Interviewer: We have a minibinder against a DUF1349 domain-containing protein from an Actinomycetes bacterium. How does the starting design sit?

The target is: MPKDFYQAANSKEIIVNSRSLSWTSGNWSRDPVSLENNEGHLLVKAAEGSDWWRNTSYNFVHDDGHALLRSFDDGTAMEVTFRLNYTQNFDQCGIFVYADEENWTKASVEQSDGTPQLGAVVTINNSDWSTAPVSEWFGKLVTIRASRQGNALTIRAKSDGDFQMVRVAPLNENLLWQAGPYLCAPTGPNLIGEFTSWTIGDADSSLH

The starting binder is: SAERRARLIEATRAFRERFDELPSDGNLEELLADPEPREALAGLSPADAAWLIERFRALVEERAR

Predicted complex (target, then binder):
């Protein structure tokens, strides 16, 4: 009996138009060392030393990370799902939101001495970074959601549970924005990111 | 710490740059002959320095096979 239809109709869920994106629907900011599509999962090998950072505290600019980018329109939200299985320091997988060298956001889980750190770097001329530990997510799938509406970029993330807020950041709506899955291996050898899902749909409700 | 992360990232990039210039039969001693990788090691803790050296030793040996 199709009971799920009646239960779904009574749900308080926000219905969001969402669709899967092909791994071929974007362009790499920097070609990975290798790519493999394994039964719908994208396995991506990062170049050693790859990173995204601009100035703050360190006074260097790194812009040679790997991001698979496509258009990211106002009023939409993009989700990327990856496996948190990497253990080398500063290895990271997540979502990258990019307009130009001075305007971008990366949101990821980044390994730091055995503790995975969920966070975001928001760059508006200079990088601004926040993190929080998510050790209980290790070995699991992680989804990071970037929602763009007006002058705001909202980052949420989850593993087994519900989405939690990571960051709300200003976003210059006059720029042309792209977004997609990303990975960096700033010090780790042979990072292979496993991306399992890439979707786009309507932006978050203004009601929160 | 943020300073440790920065030093290790910069040291890795210094090592990587020299490694990319190394011939396919080059060795770790040739990589470390360049002052930039050596100076970067001096900025690291002994544990981080050892870790970085062993990583690039493995890469050099793999390329030479």
């Amino acid at each position: 009996m199709p009971k799920d239809f009646y239960q779904a109709a009574n749900s308080k869920e926000i219905i969001v138009n969402s669709r899967s994106l092909s791994w071929t629907s974007g362009n790499w900011s920097r070609d990975p060392v290798s790519l493999e599509n394994n039964e719908g999962h994208l396995l991506v090998k990062a170049a050693e030393g790859s990173d995204w950072w601009r100035n703050t505290s360190y006074n260097f600019v790194h812009d040679d990370g790997h991001a698979l980018l496509r258009s990211f329109d106002d009023g939409t939200a993009m989700e990327v799902t990856f496996r948190l299985n990497y253990t080398q320091n500063f290895d990271q997988c997540g979502i990258f939101v990019y307009a130009d060298e001075e305007n971008w956001t990366k949101a990821s889980v980044e390994q730091s001495d055995g503790t995975p750190q969920l966070g975001a770097v928001v760059t508006i001329n200079n990088s601004d970074w926040s993190t929080a530990p998510v050790s209980e997510w290790f070995g699991k799938l992680v989804t990071i959601r970037a929602s763009r509406q007006g002058n705001a970029l909202t980052i949420r993330a989850k593993s087994d549970g519900d989405f939690q807020m990571v960051r709300v950041a200003p976003l210059n709506e006059n720029l042309l924005w792209q977004a997609g899955p990303y990975l960096c291996a700033p010090t780790g050898p042979n990072l292979i990111g496993e991306f399992t899902s890439w979707t786009i749909g309507d932006a978050d409700s203004s009601l929160h | 710490s943020a300073e440790r992360r920065a030093r290790l990232i910069e040291a890795t990039r210094a090592f990587r740059e020299r490694f990319d210039e190394l011939p396919s039969d080059g060795n770790l001693e040739e990589l470390l002959a360049d002052p930039e990788p050596r100076e970067a090691l001096a900025g690291l803790s002994p544990a981080d320095a050892a870790w970085l050296i062993e990583r690039f030793r493995a890469l050099v040996e793999e390329r030479a096979r």

Designer: Its first helix makes most of the contacts. The binder's Ala2 and Ala6 rest against target Tyr58, while its Leu8, Ile9 and Thr12 cover a patch formed by target Phe90, Pro186 and Thr187. Binder arginines 4, 5, 13 and 16 pair with target Asp113, Glu110, Asp64 and Glu48, respectively. The fourth helix adds Trp51 and Arg55. All the structures and outcomes here come from computation, with no experimental test.

Interviewer: Take isoleucine in place of Arg5, together with serine in place of Thr12.

Designer: The mutant ranks lower, and has no reliable modelled placement. Binder Arg5 lies against target Phe90 and Trp129 while pairing with Glu110, and binder Thr12 meets target Thr187. Losing the charge or shortening either side chain could matter, but the mutations can't be judged separately.

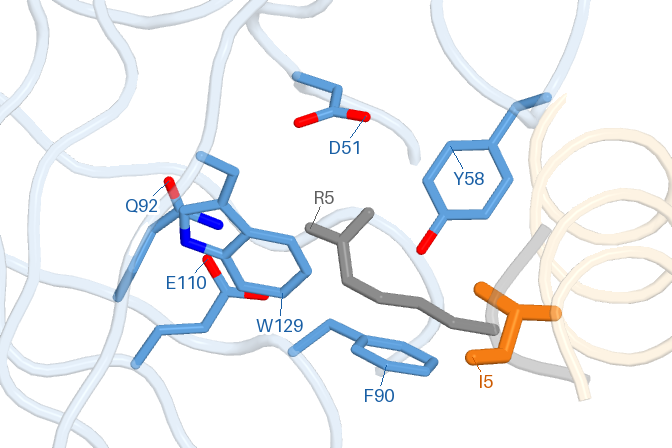
Isoleucine in place of Arg5 near target Phe90, Glu110 and Trp129, with the old side chain gray, the new one orange and target residues blue. In every panel, a dashed line is a polar contact in that particular model; only those that persist from model to model count as bonds in the text.

Interviewer: What about valine in place of Phe56?

Designer: Computed binding is about level, so phenylalanine stays. It only grazes target Glu48, and valine has no lasting contact. Elsewhere, binder Arg55 gains a hydrogen bond to target Gln88 while some other contacts slip, including binder Arg13's hydrogen bond to target His62.

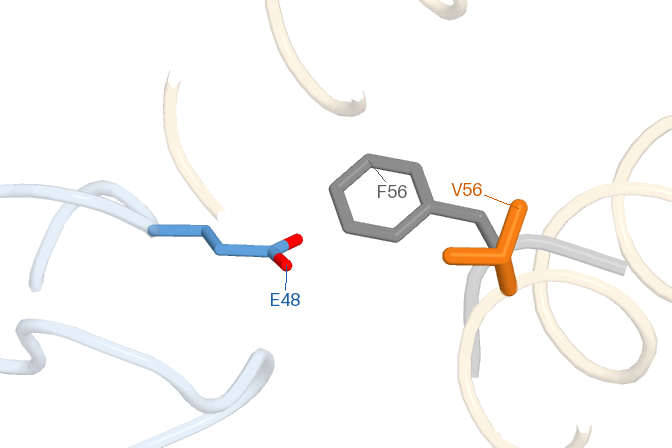
Valine in place of Phe56, with target Glu48.

Interviewer: And glutamate in place of Arg16?

Designer: Predicted affinity falls, and the binder's position becomes uncertain. Arg16 forms a salt bridge with target Glu48. Glutamate would put one negative charge beside another, so repulsion is a likely cause.

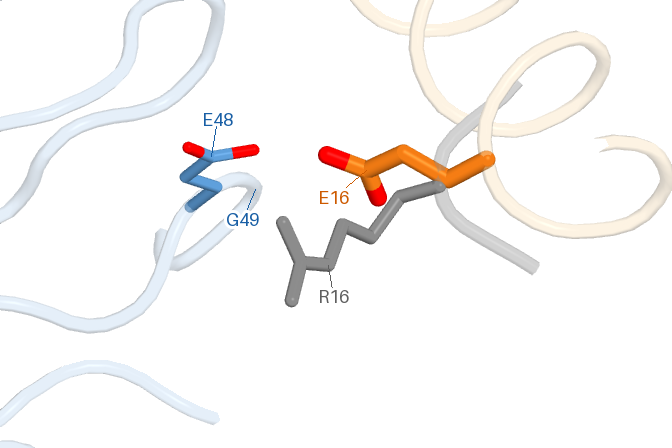
Glutamate in place of Arg16, with target Glu48 and Gly49.

Interviewer: How about phenylalanine in place of Ala2, with glutamine in place of Arg55?

Designer: This mutant ranks higher and becomes the current lead. Where alanine reaches only target Tyr58, phenylalanine also meets Trp53, Ser57 and Trp129, a largely aromatic setting that suits a ring. Binder Gln55 gives up arginine's salt bridge to target Glu48 and hydrogen bond to the Thr187 backbone, merely brushing Gln88 and Pro189. The ring is a plausible source of the gain, but neither mutation is isolated.

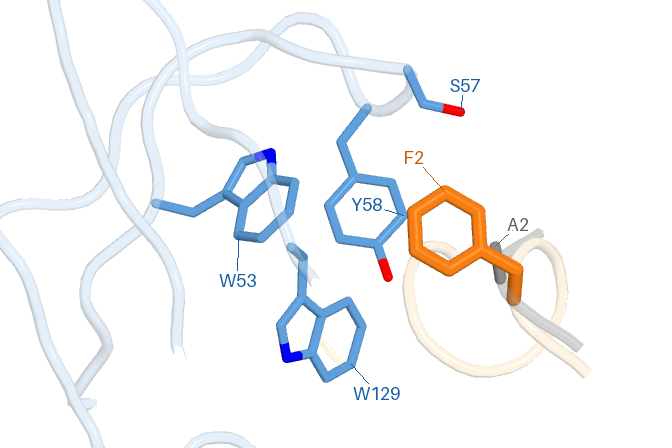
Phenylalanine in place of Ala2, with target Trp53, Ser57, Tyr58 and Trp129.

Interviewer: What follows from leucine in place of Arg13, plus valine in place of Trp51?

Designer: Computed binding goes down sharply, with no dependable bound arrangement. In the current lead, Arg13 hydrogen-bonds to the target's His62 and Gly49 backbone and pairs with its Asp64, none of which a leucine side chain can do. Binder Trp51 rests against target Thr187, which valine may be too short to reach. Either loss could be responsible.

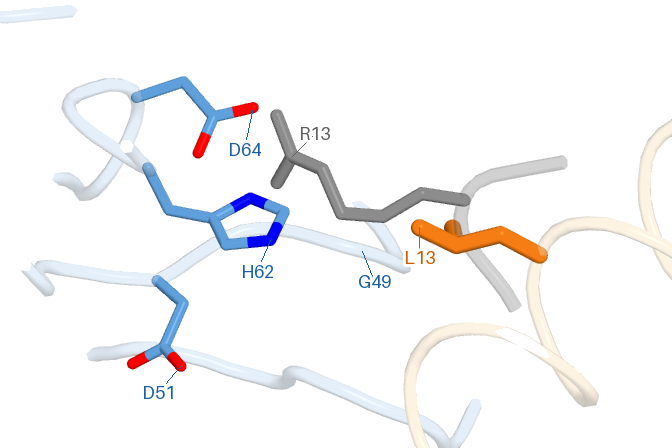
Leucine in place of Arg13, with target Gly49, His62 and Asp64.

Interviewer: Suppose we put tryptophan in place of Leu8.

Designer: It ranks far lower. Leucine fits against target Phe90 and Thr187, whereas the mutant has no trustworthy placement. The large double ring may be hard to accommodate there.

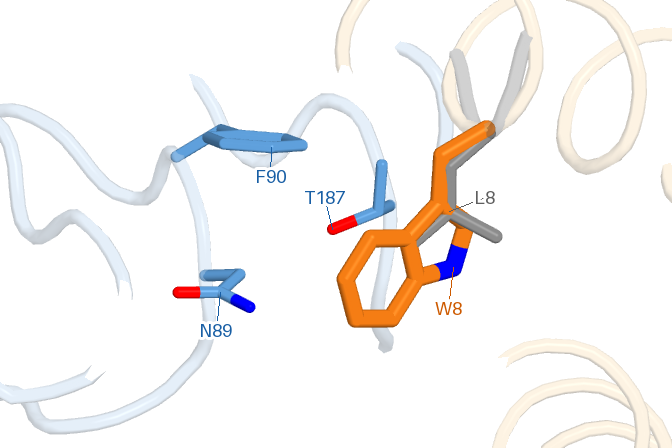
Tryptophan in place of Leu8, with target Asn89, Phe90 and Thr187.

Interviewer: And isoleucine in place of Ala6?

Designer: Predicted affinity falls. Isoleucine keeps alanine's contact with target Tyr58 and adds Phe60, while binder Leu59 picks up target Pro189. Those gains don't explain the drop, though a larger side chain may keep the helix from seating comfortably.

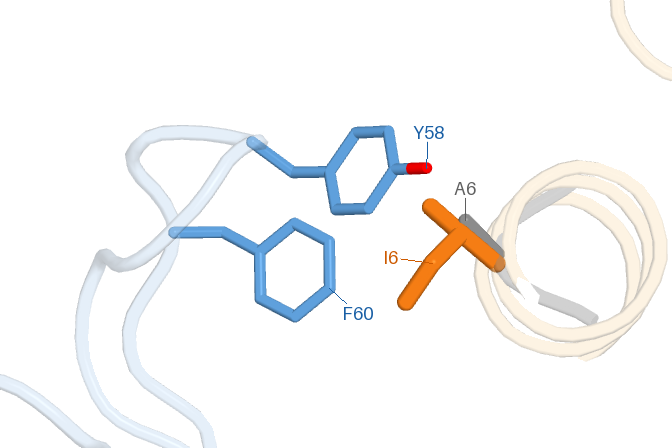
Isoleucine in place of Ala6, with target Tyr58 and Phe60.

Interviewer: What does lysine in place of Leu59 do?

Designer: Computed binding goes up, and lysine joins the current lead. Leucine, on the fourth helix, hardly reaches target Glu48, but lysine forms a salt bridge with it. That probably restores some of the charge pairing given up with binder Arg55.

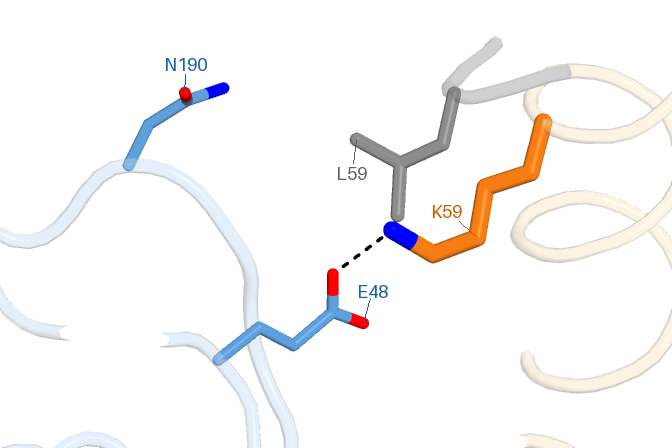
Lysine in place of Leu59, with target Glu48 and Asn190.

Interviewer: How does glycine in place of Ala33 fare?

Designer: The ranking is essentially unchanged, and alanine is kept. This position is in the binder's second helix, where neither residue makes sustained contact with the target.

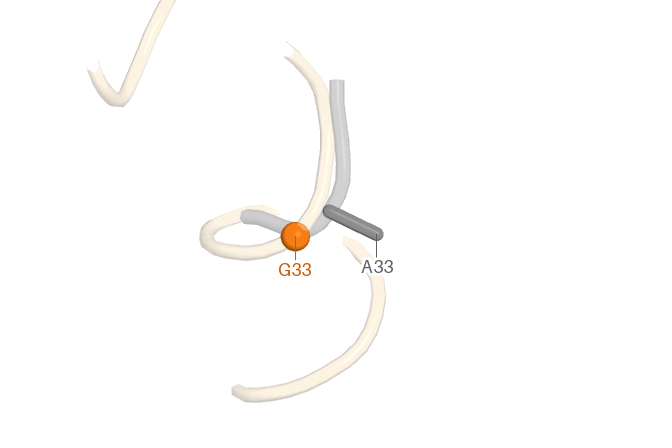
Glycine in place of Ala33, with no target residue close enough to draw.

Interviewer: What about tyrosine in place of Leu8?

Designer: That mutant ranks lower. In the current lead, leucine contacts only target Phe90. Tyrosine reaches Thr187 too, but binder Trp51 loses its own contact with that threonine, suggesting that the ring crowds its neighbour out.

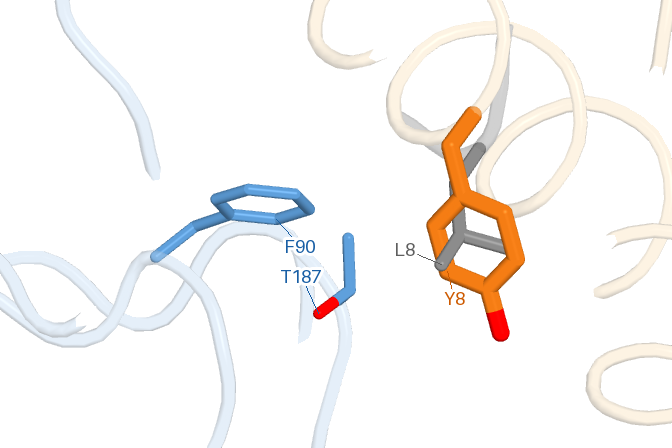
Tyrosine in place of Leu8, with target Phe90 and Thr187.

Interviewer: And tyrosine in place of Gln55?

Designer: Predicted affinity holds about steady, so glutamine remains. Glutamine just skims target Pro189, while tyrosine lies against Gly188 and Pro189 and hydrogen-bonds to Glu48. The added contacts bring no clear benefit, and the structure doesn't show why.

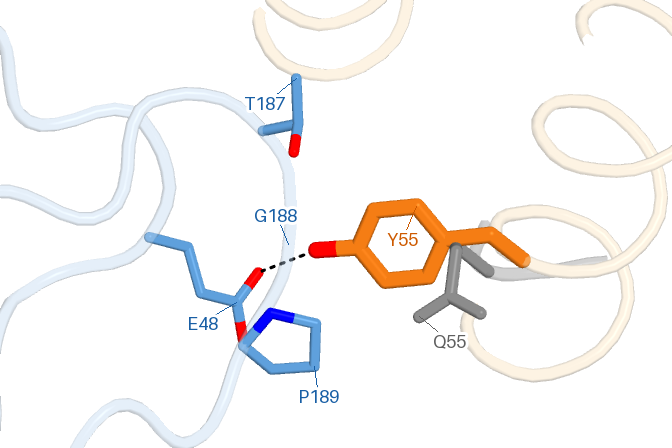
Tyrosine in place of Gln55, with target Glu48, Gly188 and Pro189.

Interviewer: What happens with leucine in place of Arg16?

Designer: Predicted affinity rises, making this the current lead. By this stage Arg16 only brushes target Glu48 and Gly49, and binder Lys59 supplies the salt bridge. Leucine settles against Glu48, presumably along its carbon stem. Set beside the glutamate mutant, this suggests that position 16 can do without a positive charge here, but tolerates a negative one poorly.

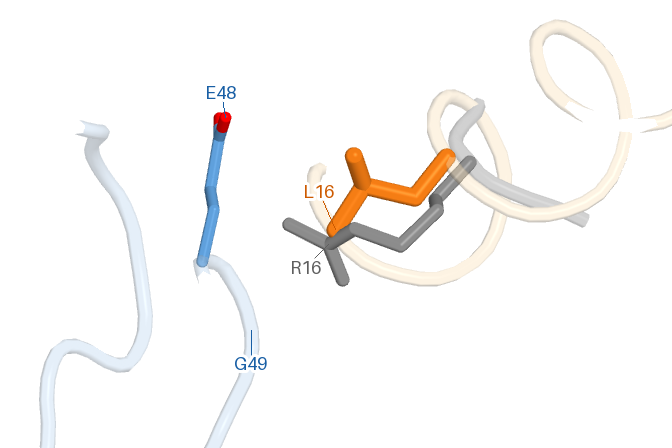
Leucine in place of Arg16, with target Glu48 and Gly49.

Interviewer: Consider histidine in place of Thr12.

Designer: The mutant ranks higher, and histidine is carried forward. Threonine meets only target Thr187. Histidine keeps that contact, leans against Glu48, and hydrogen-bonds to both Glu48 and the Pro186 backbone. Its polar ring appears to bridge these two target loops, apparently outweighing the contacts that binder Leu8 and Ile9 lose with target Thr187.

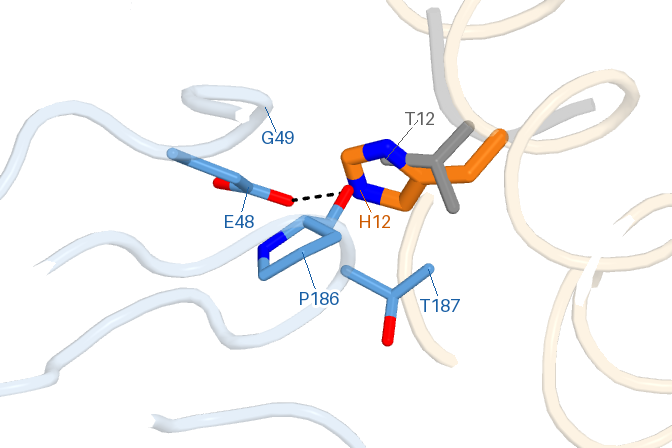
Histidine in place of Thr12, with target Glu48, Pro186 and Thr187.

Interviewer: What about leucine in place of Ile9?

Designer: Computed binding goes down. Both residues touch target Phe90 and Pro186, and leucine adds Phe60, so the contacts alone don't account for it. The two are the same size, so isoleucine's branching near the backbone may simply fit better.

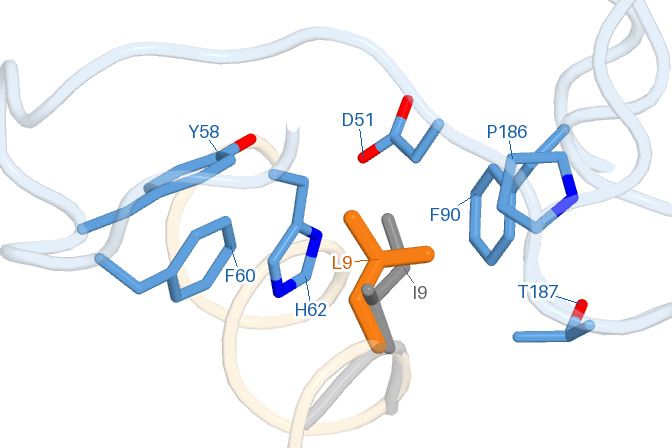
Leucine in place of Ile9, with target Phe60, Phe90 and Pro186.

Interviewer: And leucine in place of Ala6?

Designer: It ranks below the current lead. Leucine adds target Trp53 to alanine's contact with Tyr58. However, binder Phe2 loses its packing and backbone hydrogen bond with target Tyr58, and binder Arg5 loses its hydrogen bond there too. As with isoleucine, I infer that extra bulk disturbs a close fit.

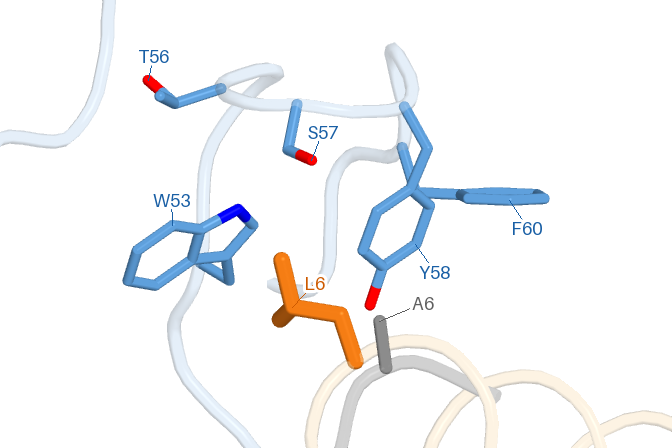
Leucine in place of Ala6, with target Trp53 and Tyr58.

Interviewer: How does tryptophan in place of Leu8 fare in the current lead?

Designer: Predicted affinity falls, though this time the mutant has a modelled placement. Tryptophan keeps leucine's contact with target Phe90 and adds Thr187, while binder Trp51 loses touch with that threonine. Tyrosine shows the same trade, which supports the crowding explanation.

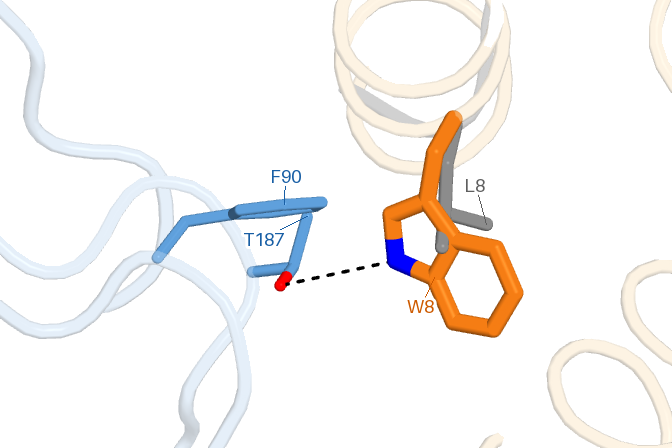
Tryptophan in place of Leu8, with target Phe90 and Thr187.

Interviewer: Which design comes out best overall?

Designer: The one combining Phe2, His12, Leu16, Gln55 and Lys59. It ranks far higher than the start, and its interface is predicted with confidence.

Its sequence is: SFERRARLIEAHRAFLERFDELPSDGNLEELLADPEPREALAGLSPADAAWLIEQFRAKVEERAR

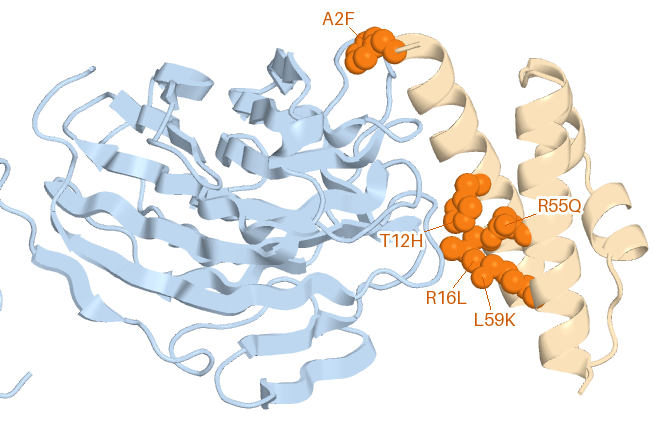
The whole final complex, with the target pale blue, the binder pale orange and side chains that differ from the start as orange spheres.

Interviewer: So what does this target want from a binder?

Designer: The predictions favor a first helix with closely matched side chains: small alanine at 6 against target Tyr58, leucine at 8 against Phe90, and isoleucine at 9 against Phe90 and Pro186. Around target Glu48, they favor a hydrogen-bonding histidine at 12, a nonpolar leucine at 16 and a positive lysine at 59.

The best design also has an aromatic ring at 2 among target Trp53, Tyr58 and Trp129, arginines at 5 and 13 facing target Glu110 and Asp64, and tryptophan at 51 against target Thr187. The evidence for each of those comes only from paired mutations. Binder Arg4 and Glu10 keep their contacts with target Asp113 and Phe60 but are never varied, while positions 33, 55 and 56 look more forgiving.

The predictions argue against bulk at 6, aromatic rings at 8, leucine at 9 and negative charge at 16. Extra contact is not enough on its own, especially when it costs a neighbouring residue its fit.